User: An aspartate on a strand, flanked by hydrophobic side chains, marks this site on the MIP18 family-like domain-containing protein.

The target: MAEEIQLIDALKQVIDPELMVNIVDLGLVYDIAQEEEGVVQVQMTLTSPACPAGPQIISQAKMALEGVEDVNEAKIELVMSPPWSPERMTDDARDQLGIF

The starting nanobody: EVQLQASGGGLVQAGGSLRLSCAASGRISSINKVAWFRQAPGKEREFVTAIRWYLPGTSYTDSVKGRFTISRDNAKNTVYLEMNSLKPEDTAVYYCATQTSIRSSSWDEAEKYDYWGQGTQVTVSS

This is the structural model for those sequences.
Amino acid sequence: MAEEIQLIDALKQVIDPELMVNIVDLGLVYDIAQEEEGVVQVQMTLTSPACPAGPQIISQAKMALEGVEDVNEAKIELVMSPPWSPERMTDDARDQLGIF
Amino acid sequence: EVQLQASGGGLVQAGGSLRLSCAASGRISSINKVAWFRQAPGKEREFVTAIRWYLPGTSYTDSVKGRFTISRDNAKNTVYLEMNSLKPEDTAVYYCATQTSIRSSSWDEAEKYDYWGQGTQVTVSS
């Protein structure tokens, strides 16, 4: 079973191409759950429902997680509720974007 | 295995403030959420607040919203609970607890938390 930090670090490799900030620091990842047999489920959202990079971000998140030791399969669920807001960003993301 | 040590309790007059700390050690890398629960004499343990360790997010029970603030310092492996505008009804032993890699979506069910600290007493005099 993978450690929580390994899954988080993998997801930080996935960059939102419009903002150039990783999806964890943007607050796009809502939940991570590990199931039996190395299955990881992720609930995540996008900065807007019409984000054209959505399929790319989802594919990259799946690939990044499946590269983690002890992860056999990653399942990404796109959720629209609650909607994303800028308040979900970490301090690191705000610093990178110049927002205080 | 995660070890938790709660501290910062004490006696305070109504309207006063206290800051609790929960220091974590052991397999920190497995922590998903850290929560505070409290138990008054003769009552069931109740959820107070929780914070995600590696993701954004907090939850508060209604009776403490606006008065209590949970925060974390990952560099110090510590979660804090700032308690303001304390009331006699807040008198209890406060426990910190962790939910690790195996979890439910629930924030407030004590049986979903794997490791528990020893607790710290908070007493609010009227």

How do they meet?

Reply: All structures and binding effects here are computed, not measured. Numbering runs sequentially along each chain, without an antibody scheme.

That aspartate, target Asp31, forms a salt bridge with Arg52 in the binder's CDR2 loop. Nearby, binder Tyr54 and Leu55 cover a hydrophobic patch around target Ile8. CDR1 meets the target's acidic Glu3 and Glu4, while CDR3 touches its Met1 and Ala33.

User: Which way does affinity move with the binder substitutions Ile31Pro/Tyr54Asp/Leu55Glu?

Reply: Downward, in the prediction. Ile31 only grazes target Glu4, but Tyr54 rests on the target's helical Glu4, Ile5 and Ile8, and Leu55 on its Ile8, Val29, Asp31 and Ile32. The variant has no reliable pose. Two new carboxylates plausibly suit this greasy, acidic surface poorly.

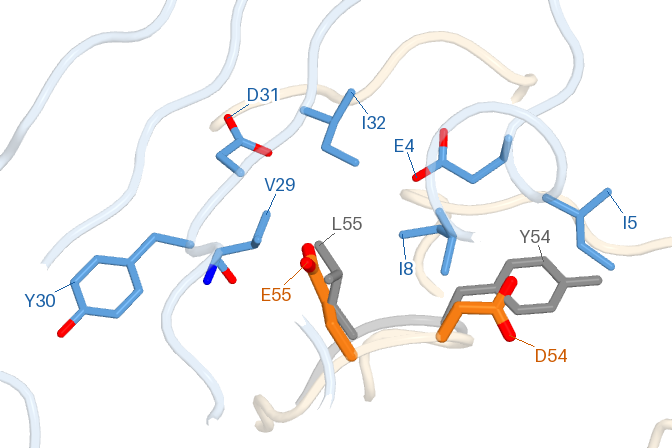
Leu55Glu/Tyr54Asp overlaid on the earlier pose, with old side chains gray, new ones orange, and target residues including Ile8 and Asp31 blue. Dashes in these pictures mark polar contacts in a single prediction; the description keeps to bonds found in a majority of the models.

User: Does Tyr54Lys/Leu55Phe strengthen the hold?

Reply: No, predicted binding weakens. No dependable arrangement replaces the packing around target Ile8. Phenylalanine may be too bulky for leucine's niche, though the lysine could also contribute.

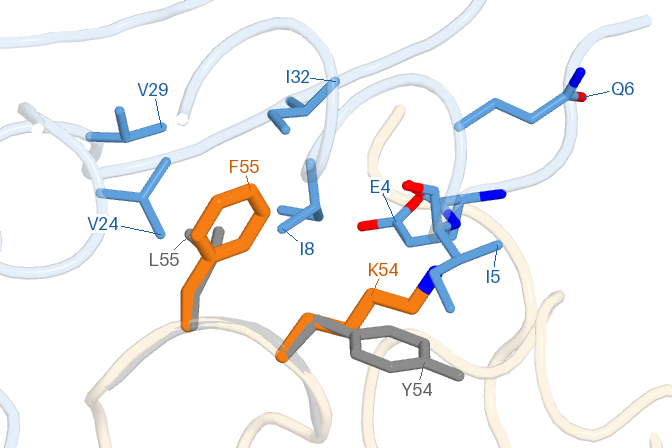
Leu55Phe/Tyr54Lys overlaid on the earlier pose near target Ile8 and Val29.

User: Classify the effect of Ser29Phe/Tyr54Phe/Ser101Lys on binding.

Reply: Decreased, as modelled. Ser29 originally hydrogen-bonds to target Glu3, and Ser101 touches target Met1. Phenylalanine at 29 cannot make that side-chain bond, while 54 keeps its ring but loses its hydroxyl. Without a trustworthy pose, the cause stays open.

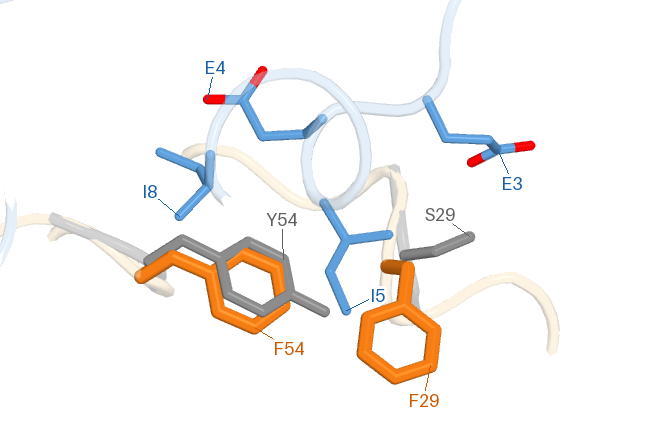
Ser29Phe/Tyr54Phe overlaid on the earlier pose near target Glu3 and Ile5.

User: Hypothetically, would Ser29Asp/Asn32Ser leave the nanobody a worse binder or a better one?

Reply: Worse, by prediction. These CDR1 residues originally hydrogen-bond to target Glu3 and Glu4 respectively, and the variant cannot be placed reliably. Aspartate may repel the glutamates, and serine may not reach as far as asparagine.

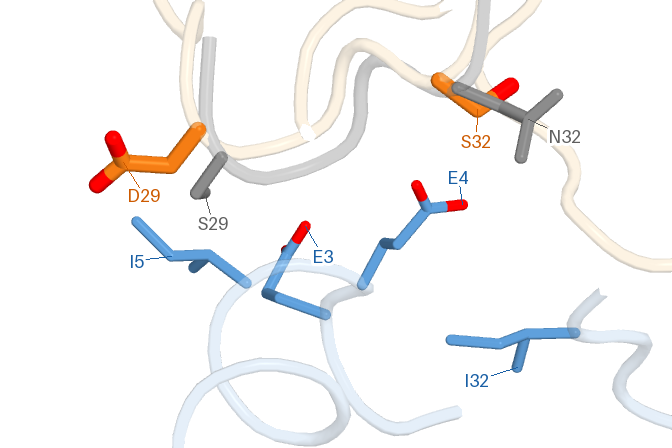
Ser29Asp/Asn32Ser beside target Glu3 and Glu4.

User: True or false: Tyr54Arg/Arg103Ser weakens binding.

Reply: True, computed binding is weaker. Tyr54's ring lies against the target helix and Arg103 against target Ala33, but where their replacements sit is unresolved. This round cannot separate their effects.

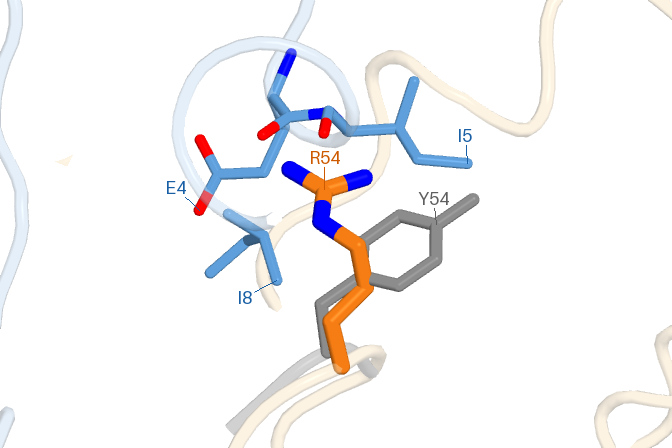
Tyr54Arg overlaid on the earlier pose near target Glu4, Ile5 and Ile8.

User: Is Ser30Thr/Tyr54His/Leu55Lys likely to hurt?

Reply: Yes, it is predicted to hurt. Ser30 has a backbone hydrogen bond with target Glu3, which threonine could in principle keep. No clear pose emerges, and a charge in Leu55's hydrophobic seat seems the likelier problem.

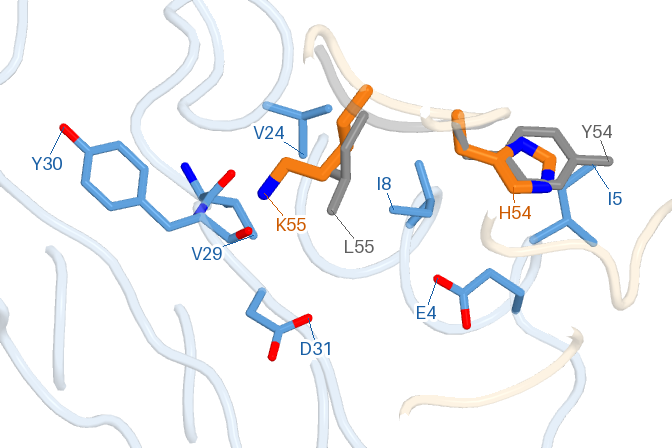
Leu55Lys/Tyr54His overlaid on the earlier pose near target Ile8 and Val29.

User: Where does Ser29Asp/Arg52Phe/Arg103Ser move affinity?

Reply: Downward in the model, so the starting design remains the incumbent, the best so far. The new contacts are uncertain. Phenylalanine cannot keep Arg52's salt bridge to target Asp31, and all three substitutions make the binder more negative, which may matter against an acidic site.

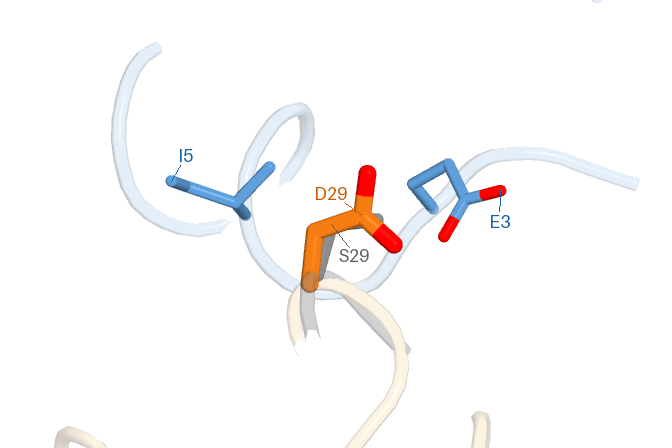
Ser29Asp overlaid on the earlier pose near target Glu3 and Ile5.

User: Does Arg52Ser/Ser105Arg strengthen binding?

Reply: Yes, predicted binding strengthens, and both substitutions carry forward. Ser105 has no steady partner, whereas Arg105 forms a salt bridge with target Glu77, hydrogen-bonds to Gln41 and leans on Gln43. Ser52 gives up the bonds to target Asp31 and the Tyr30 backbone, but binder Lys33 takes over Asp31. Binder Arg103 also pairs with target Glu36. The new charge pairs apparently outweigh the loss.

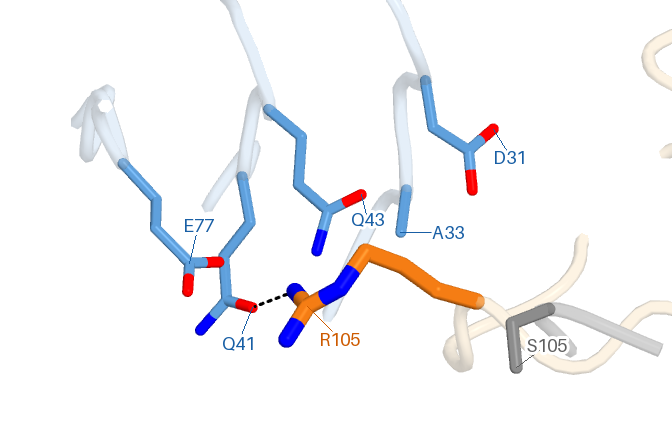
Ser105Arg with target Gln41, Gln43 and Glu77.

User: Is binding increased, decreased or unchanged with Pro56Gly/Arg103Lys?

Reply: Greatly increased, by prediction, and both join the incumbent. Pro56 only brushes the target, while Arg103 contacts its Glu35 and Glu36. Neither replacement holds a steady contact. Binder Ser101 gains packing against target Ile32, and binder Arg105 leaves target Gln43. These contacts do not explain so large a gain, though glycine might let CDR2 relax.

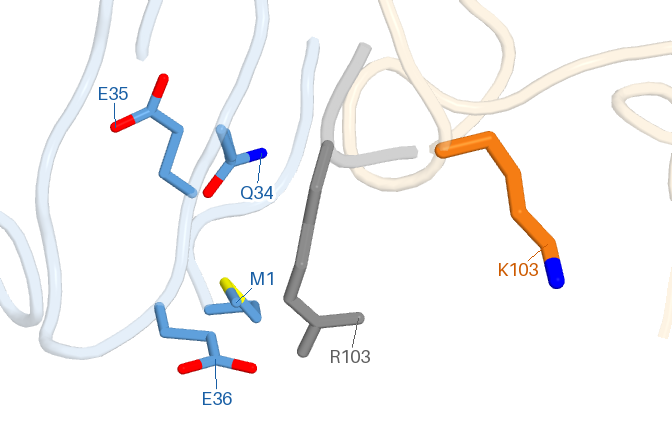
Arg103Lys near target Glu35 and Glu36.

User: Would the nanobody be worse at holding its target with Lys33His/Ile102Thr, or better?

Reply: Far worse, as computed, with no credible pose. Mostly neutral histidine is probably a poor substitute in Lys33's salt bridge to target Asp31. Threonine also offers less hydrophobic surface where Ile102 meets target Met1 and Gln34. Either could be responsible.

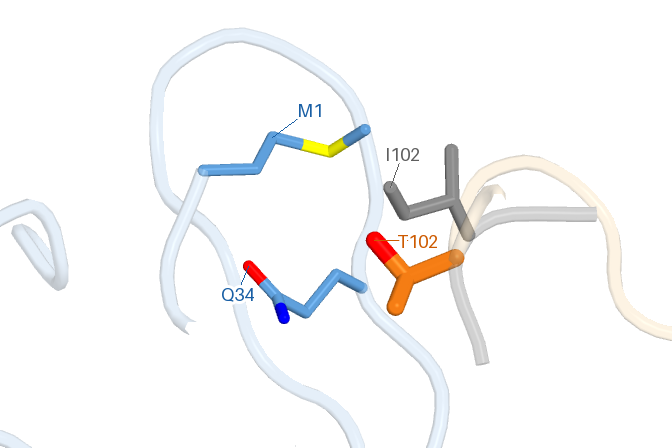
Ile102Thr beside target Met1 and Gln34.

User: True or false: Arg27Ser/Leu55Phe makes a weaker binder.

Reply: True, it is predicted to be much weaker. Serine cannot reproduce Arg27's salt bridge with target Glu3, and phenylalanine may crowd the target's Ile8, Val29 and Ile32. The pose is unresolved, and although Leu55Phe appears in a second losing round, it is never isolated.

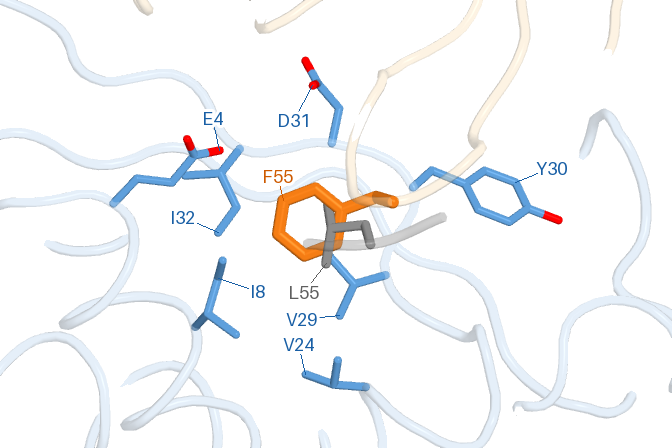
Leu55Phe among target Ile8, Val29 and Ile32.

User: Is Tyr54Arg/Lys103Arg/Arg105Ser likely to harm the interaction?

Reply: Yes, the expected harm is large. Tyr54 covers the target helix, Lys103 has no steady partner, and Arg105 bonds to target Gln41 and Glu77 while lying across Asp31 and Ala33. The variant has no settled placement, perhaps because serine lacks arginine's reach and charge.

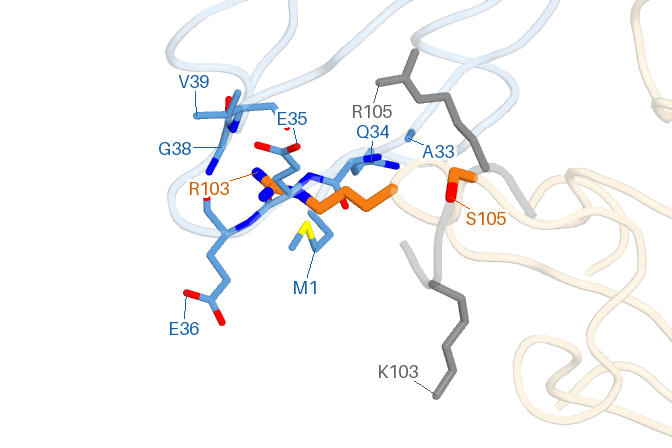
Arg105Ser/Lys103Arg overlaid on the earlier pose near target Ala33 and Glu35.

User: Which way does affinity go with just Tyr54Arg/Arg105Ser?

Reply: Sharply downward in the prediction, again without a reliable pose. The decline therefore does not require Lys103Arg. Losing the bridge to target Glu77 is a plausible cause, but Tyr54's helix packing is altered too.

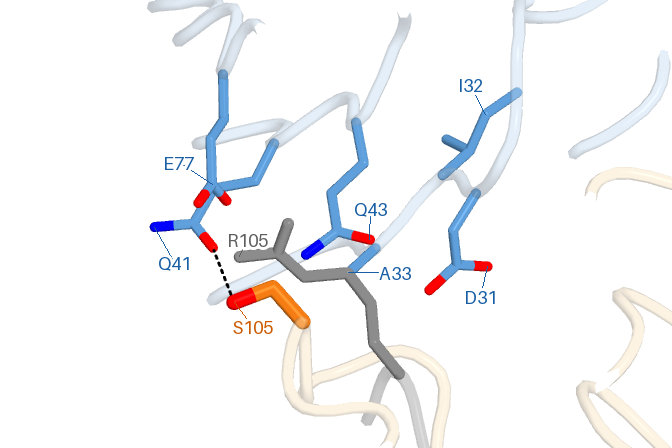
Arg105Ser near target Gln41 and Glu77.

User: Does Ser52Asn/Tyr54Arg/Gln99Arg tighten the hold?

Reply: Yes, modelled binding strengthens, and all three enter the incumbent. Asn52 hydrogen-bonds to target Asp31, where serine has no steady contact. Arg54 keeps the packing against target Ile5 and Ile8 and adds a salt bridge to Glu4, a good match for a long carbon chain with a charged tip. Position 99 has no lasting contact before or after.

The pose shifts: binder Arg27 and Ser29 lose their bonds to target Glu3, while binder Thr58 and Tyr60 reach target Arg88 and Pro82 respectively. Since Arg54 is accommodated here, Arg105Ser looks the likelier culprit in the previous two rounds.

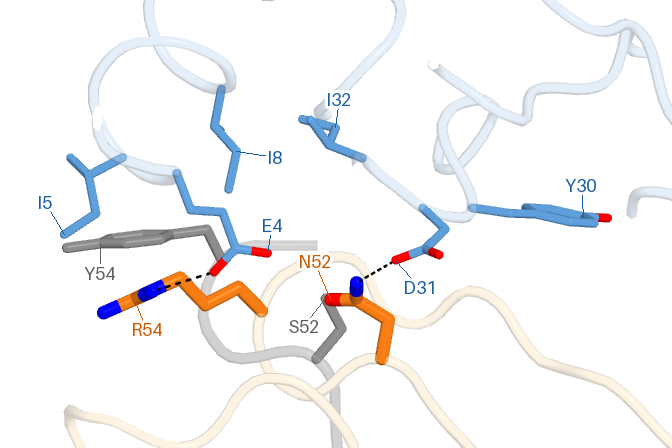
Tyr54Arg/Ser52Asn with target Glu4, Ile5, Ile8 and Asp31.

User: Classify the effect of Ile102Lys/Trp107Phe.

Reply: Predicted binding is greatly decreased. Lys102 keeps the backbone hydrogen bond with target Gln34 and the contact with Glu4, but loses isoleucine's packing against Gln34. Phe107 still rests on target Asp31 but lacks the ring NH that bonds to Gln43. Binder Asn32 and Arg105 lose contacts too, and a new backbone bond between binder Gly57 and target Tyr30 apparently cannot compensate.

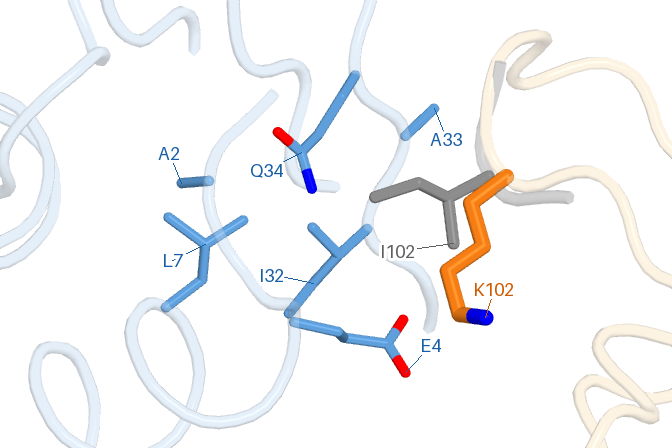
Ile102Lys beside target Glu4 and Gln34.

User: Would Asn32Asp/Gly57Ala/Ile102Ser give a worse binder than the incumbent, or a better one?

Reply: Far worse, by prediction, with no dependable pose. Aspartate may repel Asn32's partner, target Glu4. Alanine adds bulk where Gly57 skims target Tyr30, and serine probably sacrifices Ile102's packing. Their individual shares are unknown.

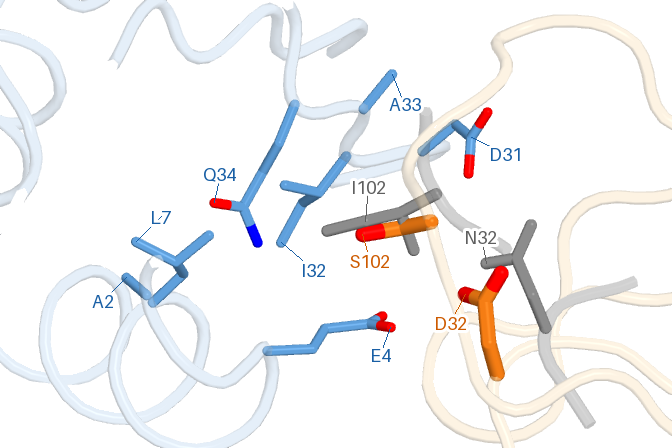
Ile102Ser/Asn32Asp near target Glu4 and Gln34.

User: Which design is best overall?

Reply: The incumbent carrying Arg52Asn/Tyr54Arg/Pro56Gly/Gln99Arg/Arg103Lys/Ser105Arg. It has a confidently modelled interface and is predicted to bind far better than the start.

Its sequence: EVQLQASGGGLVQAGGSLRLSCAASGRISSINKVAWFRQAPGKEREFVTAINWRLGGTSYTDSVKGRFTISRDNAKNTVYLEMNSLKPEDTAVYYCATRTSIKSRSWDEAEKYDYWGQGTQVTVSS

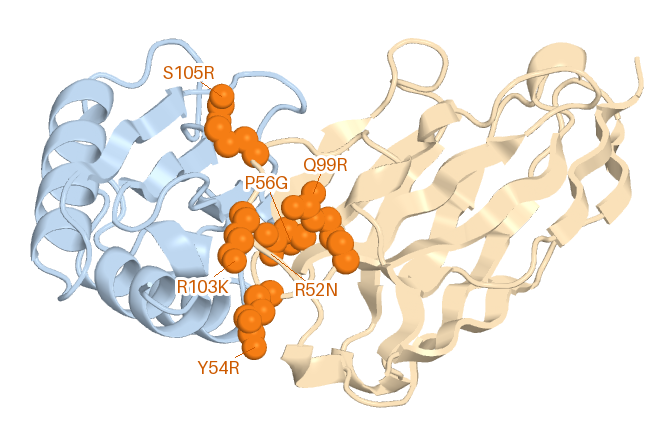
The final complex, with the target pale blue, the binder pale orange and substituted side chains as orange spheres.

User: What does this target want from a binder?

Reply: The predictions favor a hydrophobic center ringed by positive charges and hydrogen-bond donors. Aliphatic Leu55 fits against the target's Ile8, Val29 and Ile32, and Ile102 against its Glu4 and Gln34. Binder Lys33, Arg54 and Arg105 pair with target Asp31, Glu4 and Glu77 respectively. Binder Asn32, Asn52 and Trp107 supply hydrogen bonds, while Gly56's backbone and Thr58 engage target Arg88.

The predictions disfavor designs with acidic side chains facing the target's carboxylates, charge or an aromatic ring at binder position 55, polar residues at 102, or a return to serine at 105. Because every round combines substitutions, each single-position preference remains an inference.